Client: Which surface of the target does the binder cover?

Consultant: The target is a BON domain protein from Planctomycetia, and the site is a largely helical face with neighboring loops, mixing charged and nonpolar side chains. Every structure and binding effect we discuss is computed, not measured.

Client: Here is the target sequence: MLLEASPAATAVAKNEAARAAIDETLVARIERIVRCRTGGRIRDLRVDVSEKRVVISGQTTTYYAKQLVTHAALDEIRDRALTNAIEVQ

And here is the starting nanobody, our first working design: QVQLQESGGGSVQAGGSLTLSCAASGYTFSDYDYGWFRQAPGKENEGVAAILANDDFATYADSVKGRFTISRDNAKDTVYLRMNSLKPEDTAIYYCASEEHGYSLGNGDVYWGQGTQVTVSS

Structure prediction before any mutation:
């Protein structure tokens, strides 16, 4: 049984799903690169992507490791601002 | 004019394999990210796999990991979905979609193909 939504409503729902899936792939790539470049020293690493911003959060013990996160992420981000919200404990 | 055209669907027995193709035109193919999506009757659209521009980084839905592989050939402007060890629950219409790499959500266009039917019988 197919319940037909309007063409415009169906297109919006599909577009949102596509954007979410592609953004999840970008998040996964950034997480992988940050973990690699920091040697796994960021605890509870989380990457959140929105229209204009990438926010990276987590905890580490040195400002050096926090700076590596910025460097690693900027290589992957185009046309979005980076917020490095890593907490140094 | 942007066009995505899927092909390669069909009927196959469980355990079988199929490879889907998505031919793209109307833009610079290598500047785009691609995804495969599927919709079974009475179910919502589900992401299957996605591949990023530039370095072919890819992710997969948990339900298809280890069985499906997304890839692309920039010389042929084509994205592929290689499907192995197919199960009846993989039966769906499969769609490819694209979005320009690095664009903000909500501001870039998403382009869709017409879909290709995959039917897996037990």

Numbering runs sequentially along each chain, without an antibody scheme. Tell me whether Asp33Thr in the binder's CDR1, with Ser104Glu in CDR3, improves affinity.

Consultant: No, predicted affinity drops. The pair removes one negative charge and adds another, but neither the starting design nor the mutant has a reliable pose, so contacts cannot explain the loss.

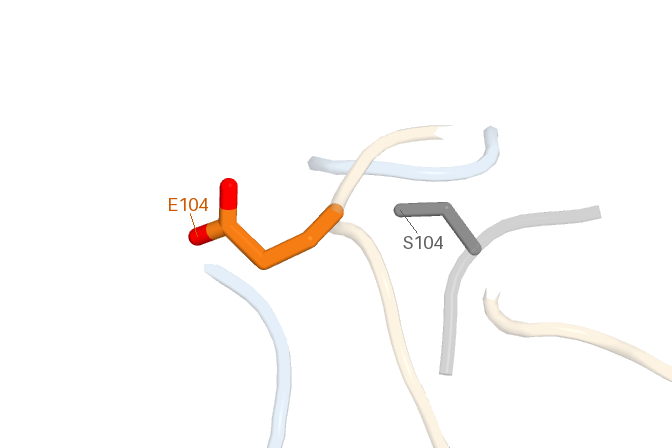
Ser104Glu, with the old binder laid onto the new pose and no target residue near enough to draw; close-ups show old side chains gray, new ones orange and target residues blue. Only one of the repeated predictions is pictured each time, with dashes for its possible hydrogen bonds; some don't hold up in repeat predictions, and the text doesn't count them.

Client: Is binding preserved with Asn54Gly and Thr59Ser in CDR2, plus Val110Gly in CDR3?

Consultant: No, it is predicted to be reduced. All three shrink side chains, and glycine can loosen a loop. The pose remains uncertain, and no single mutation can be blamed.

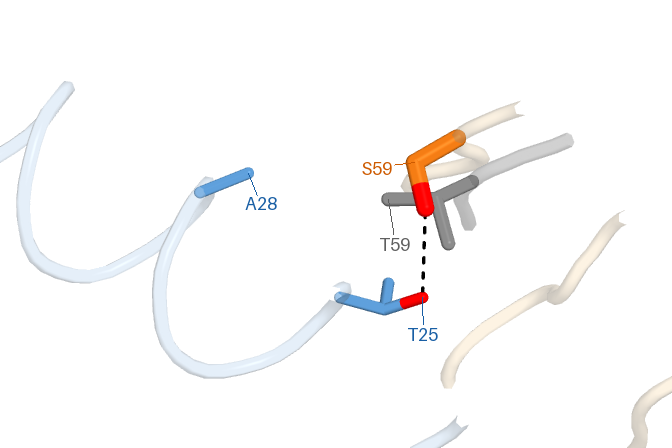
Thr59Ser, with target residues Thr25 and Ala28.

Client: Does Ala50Ser in CDR2 weaken or strengthen the association?

Consultant: It does neither in the predictions. The added hydroxyl brings no settled pose, so we keep the working design.

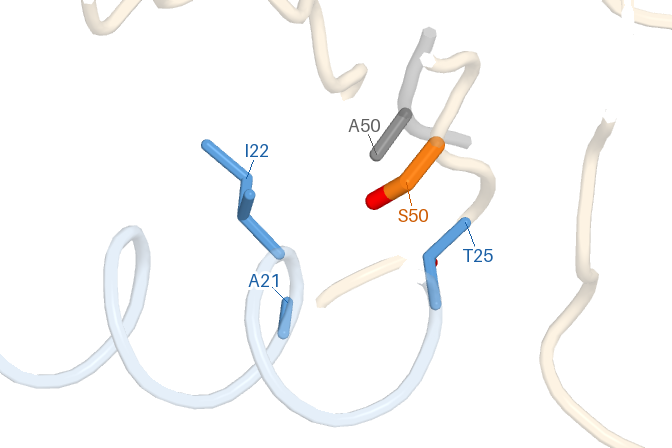
Ala50Ser, with target residues Ala21, Ile22 and Thr25.

Client: True or false: a mutant with Asn107Lys and Val110Ser, both in CDR3, would outperform the working design.

Consultant: False, it is expected to underperform. It gains a positive charge and loses a nonpolar side chain, but without dependable contacts I cannot say which matters.

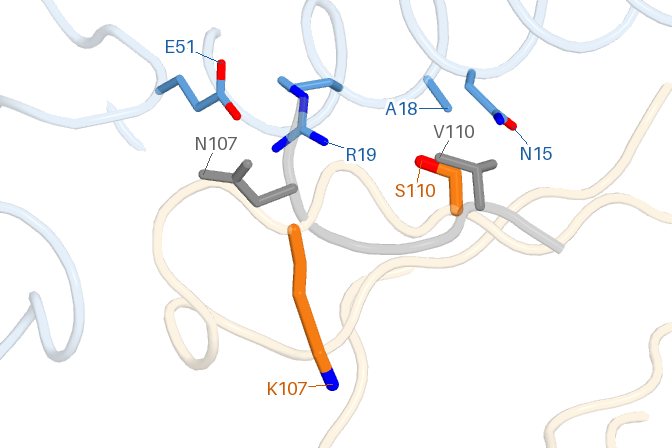
Val110Ser and Asn107Lys, with target residues Asn15, Ala18, Arg19 and Glu51.

Client: Do Phe57Tyr and Ala58Val in CDR2, with Glu99Asp in CDR3, improve affinity?

Consultant: No, computed affinity drops. These are modest changes, adding a hydroxyl, adding bulk and shortening an acid. The binder's placement is still unresolved, leaving the cause open.

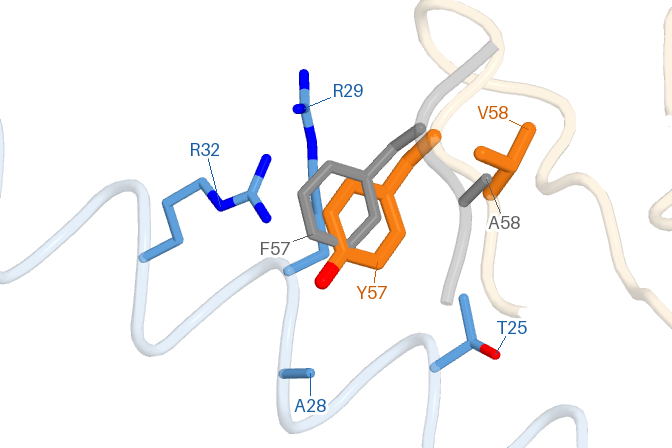
Phe57Tyr and Ala58Val, with target residues Thr25, Ala28, Arg29 and Arg32.

Client: Is binding preserved in the CDR3 mutant Gly102Asn?

Consultant: Yes, it is essentially preserved in the model. Replacing flexible glycine with a polar amide yields no clear pose, and the mutation is not adopted.

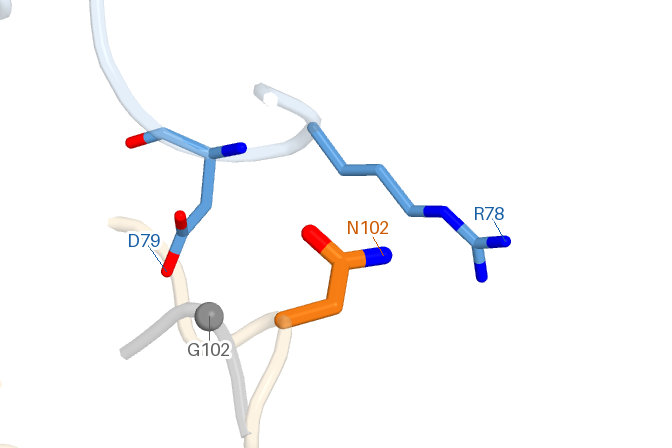
Gly102Asn, with target residues Arg78 and Asp79.

Client: Does Ala58Val on its own weaken or strengthen the association?

Consultant: It is predicted to weaken it, so it could have contributed to the earlier triple mutant's decline. Branched valine may suit this part of CDR2 poorly, though no trustworthy contacts show why.

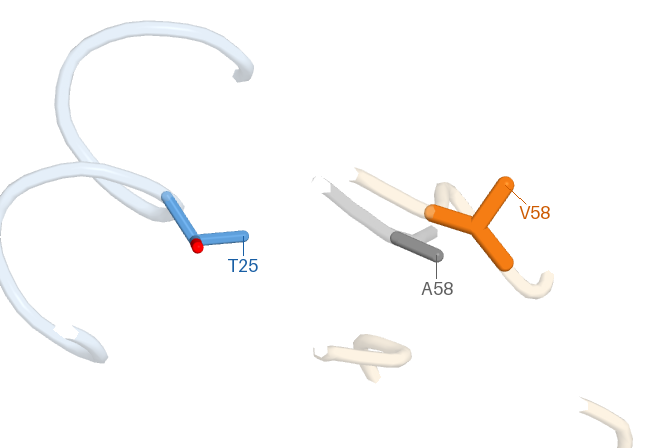
Ala58Val, with target residue Thr25.

Client: True or false: Leu105Lys in CDR3 would outperform the working design.

Consultant: False, the two are predicted to tie. Swapping a nonpolar side chain for a positive one leaves the binder without a definite position, so the starting sequence stays.

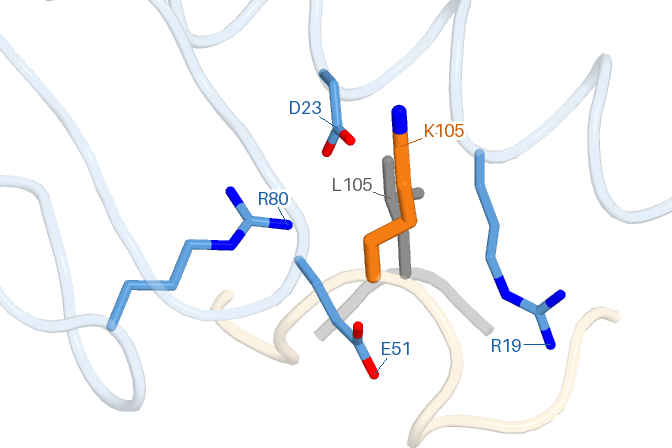
Leu105Lys, with target residues Arg19, Asp23, Glu51 and Arg80.

Client: Tell me whether Asn54Thr in CDR2, with Tyr103Arg in CDR3, improves affinity.

Consultant: Yes, predicted affinity improves, and a credible pose emerges. Thr54 hydrogen-bonds to the target's Glu76, while Arg103 forms a salt bridge with the target's Asp23, despite the like charges of Arg19 and Arg80 nearby. Either contact could help anchor the binder. Both mutations enter the working design.

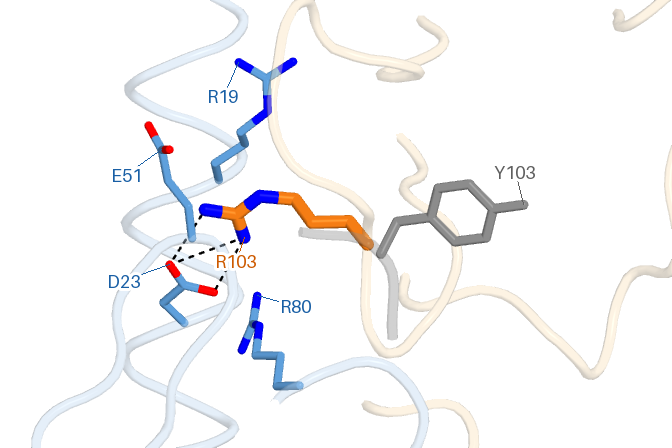
Tyr103Arg, with target residues Arg19, Asp23, Glu51 and Arg80.

Client: Is binding preserved if we now add Leu105Arg in CDR3?

Consultant: It is predicted to be preserved and improved. Leu105 rests against the target's Lys52, whereas Arg105 lies against its Arg19 and Glu51, forms a salt bridge with Asp23 and makes a backbone-to-backbone hydrogen bond with Glu51. These gains apparently outweigh approaching the target's positive Arg80 and losing the binder's His101 contact with Arg78. Lysine made no difference here earlier, but that binder lacked a settled pose, so charge alone may not suffice. We keep Arg105.

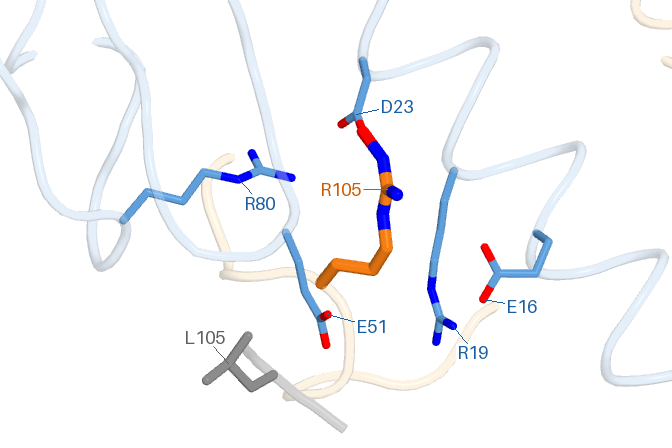
Leu105Arg, with the old binder laid onto the new pose and target residues Glu16, Arg19, Asp23, Glu51 and Arg80.

Client: Does Tyr34Gly in CDR1, with Gly102Asp and Asn107Ser in CDR3, weaken or strengthen the association?

Consultant: It strengthens it in the model, and all three are carried forward. Gly34 grazes the target's Ile22, where tyrosine had no lasting contact. Position 102 trades a backbone hydrogen bond with the target's Asp79 for packing against it, acid beside acid. Position 107 has no consistent partner before or after.

These local changes hardly explain the gain, which may come from a wider rearrangement. The binder's Glu99 now packs against Arg19, and its Arg103 pairs with Asp23 and touches Glu51. Meanwhile, its Thr54 and Asp55 lose packing against Glu76 and Arg29, and its Ser104 loses a backbone hydrogen bond to Asp79.

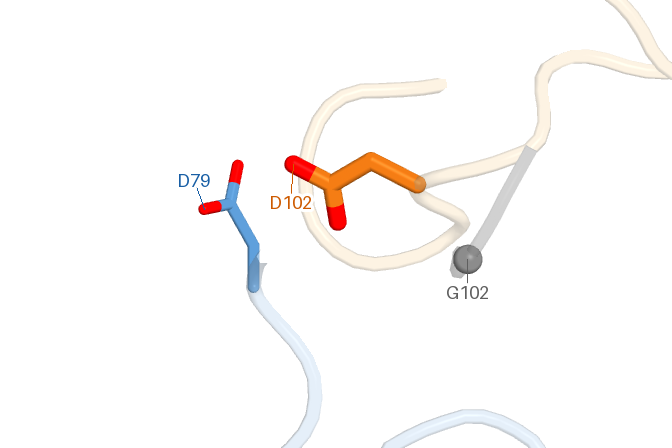
Gly102Asp, with the old binder laid onto the new pose and target residue Asp79.

Client: True or false: Phe57Ser in CDR2 would outperform the working design.

Consultant: False, it is predicted to underperform badly. The phenylalanine ring lies across the target's Thr25, Ala28, Arg29 and Arg32, and with serine the pose is no longer reliable. Arginine has a nonpolar stem that a ring can cover, and small, polar serine probably cannot replace that packing.

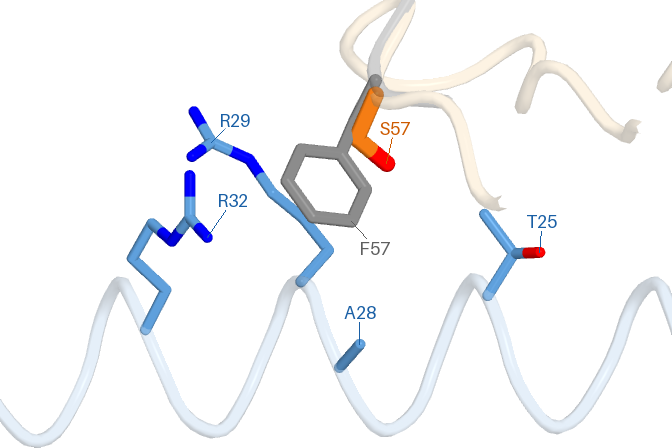
Phe57Ser, with the mutant laid onto the earlier pose and target residues Thr25, Ala28, Arg29 and Arg32.

Client: Does Glu99Val in CDR3 improve affinity?

Consultant: Yes, computed affinity improves. Glu99 packs against the target's Arg19 and forms a salt bridge with it. Valine gives up the bridge but contacts Ala18, Arg19 and Ile22, suggesting that this patch rewards nonpolar coverage more than charge pairing. The binder's Phe37 also gains contact with Ala17, its Ser107 gains a backbone hydrogen bond to Arg19, and its Arg103 packs against Arg80 instead of Arg19 and Glu51. Val99 joins the working design.

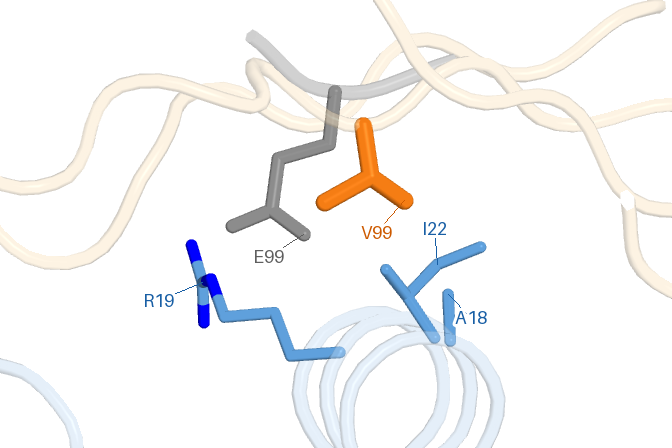
Glu99Val, with target residues Ala18, Arg19 and Ile22.

Client: Is binding preserved with Ala53Tyr in CDR2 and Val99Ala in CDR3?

Consultant: No, predicted binding is greatly reduced. Tyr53 packs against and hydrogen-bonds to the target's Arg78, where alanine had no regular partner. But Ala99 only brushes Ile22, abandoning Ala18 and Arg19. The binder's Phe37 and Ser107 lose packing too, and its Arg103 shifts from Arg80 to the equally positive Arg19. Losing valine's bulk is a plausible cause, though the tyrosine may share responsibility.

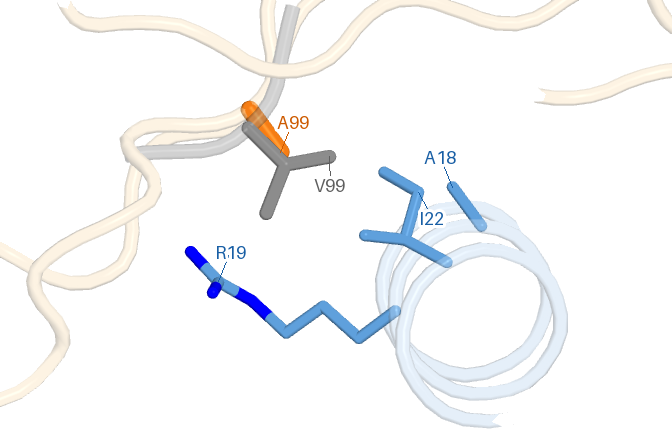
Val99Ala, with target residues Ala18, Arg19 and Ile22.

Client: Does Asp33Met in CDR1 weaken or strengthen the association?

Consultant: It is predicted to weaken it sharply. Both side chains pack against the target's Ile22, which would seem to suit methionine, so that contact does not explain the result. The binder's Val99 and Ser107 both lose packing against Arg19, hinting that the longer side chain disturbs CDR3.

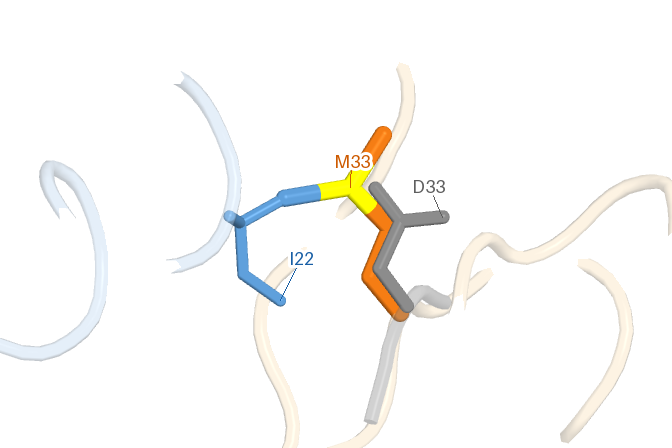
Asp33Met, with target residue Ile22.

Client: True or false: Gly34Asp in CDR1, with Ser104Asp and Ser107Thr in CDR3, would outperform the working design.

Consultant: False, the two are expected to tie. Position 34 still skims the target's Ile22, and position 104 loses faint contacts with its Lys52 and Asp79. Thr107 keeps serine's packing against Arg19 but not its backbone hydrogen bonds to Arg19 and Glu51. The binder's Ser30 gains a backbone hydrogen bond to Arg78, its Phe37 leaves Ala17, and its Asp102 leaves the like-charged Asp79. Gains and losses may cancel, and the working design stays.

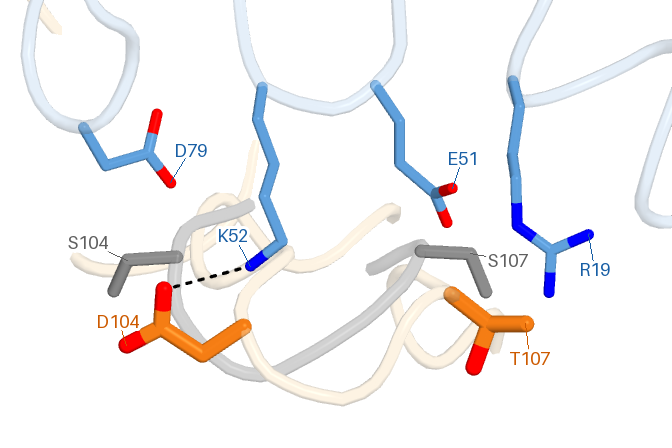
Ser107Thr and Ser104Asp, with target residues Arg19, Glu51, Lys52 and Asp79.

Client: Tell me whether Ala50Lys and Thr59Asp in CDR2, with Val99Ser in CDR3, improve affinity.

Consultant: No, predicted affinity drops steeply, and the pose becomes uncertain. Ala50 lightly touches the target's Ala21, Ile22 and Thr25, perhaps leaving little room for lysine. Thr59 packs against and hydrogen-bonds to Thr25, and Val99 covers the nonpolar patch. Putting charged or polar groups at all three could disrupt the fit, but their effects cannot be separated.

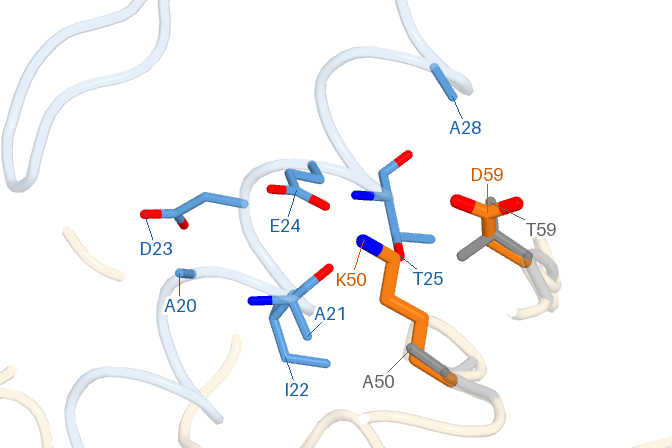
Ala50Lys and Thr59Asp, with the mutant laid onto the earlier pose beside target residues including Ala21, Ile22, Thr25 and Ala28.

Client: Is binding preserved with Thr54Asp in CDR2, plus Val99Glu and Val110Ile in CDR3?

Consultant: No, it is much reduced in the predictions. Asp54 exchanges threonine's hydrogen bond to the target's Glu76 for a salt bridge with Arg78. Glu99 restores the bridge to Arg19 but leaves Ala18 and Ile22, while Ile110 adds Ala18 to valine's contacts with Asn15 and Arg19. The binder's Phe37 loses Ala17, its Ser107 loses Arg19, and its Arg103 approaches that like charge. Reversing the helpful Glu99Val probably contributes, though it is not isolated here.

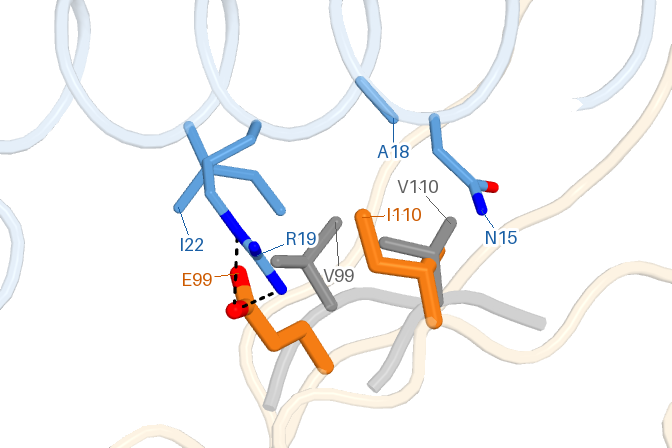
Val110Ile and Val99Glu, with target residues Asn15, Ala18, Arg19 and Ile22.

Client: Which design comes out best overall?

Consultant: The one carrying Tyr34Gly, Asn54Thr, Glu99Val, Gly102Asp, Tyr103Arg, Leu105Arg and Asn107Ser. It is predicted to bind far better than the start, with a well-defined interface.

Its sequence is: QVQLQESGGGSVQAGGSLTLSCAASGYTFSDYDGGWFRQAPGKENEGVAAILATDDFATYADSVKGRFTISRDNAKDTVYLRMNSLKPEDTAIYYCASVEHDRSRGSGDVYWGQGTQVTVSS

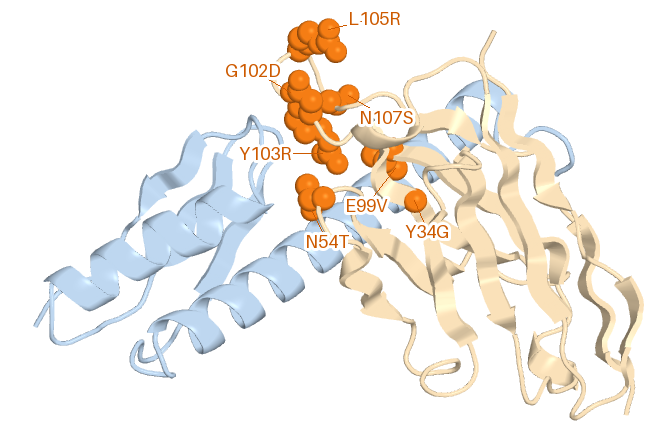
The whole final complex, with the target pale blue, the binder pale orange and side chains that differ from the start as orange spheres.

Client: What does this target want from a binder?

Consultant: The predictions favor nonpolar coverage of its helical face. The best-supported positions are the binder's Val99, compact and branched against Ala18, Arg19 and Ile22, and its aromatic Phe57, against Thr25, Ala28 and Arg29. The binder's Phe37, Leu52, Val110 and Trp112 extend that packing.

Around it, the model favors matched polar partners. The binder's Thr54 and Thr59 hydrogen-bond to Glu76 and Thr25, its Ser107 and Gly108 make backbone hydrogen bonds to Arg19, and its Arg103, Asp31 and Asp55 form salt bridges with Asp23, Arg78 and Arg29, respectively. Arginine is also favored at binder position 105, although it is not among the final design's steady contacts.

In the binder, the predictions argue against serine at 57, methionine at 33 and, less firmly, valine at 58. They also discourage small or acidic residues at 99, where a salt bridge appears to be worth less than the nonpolar packing it displaces.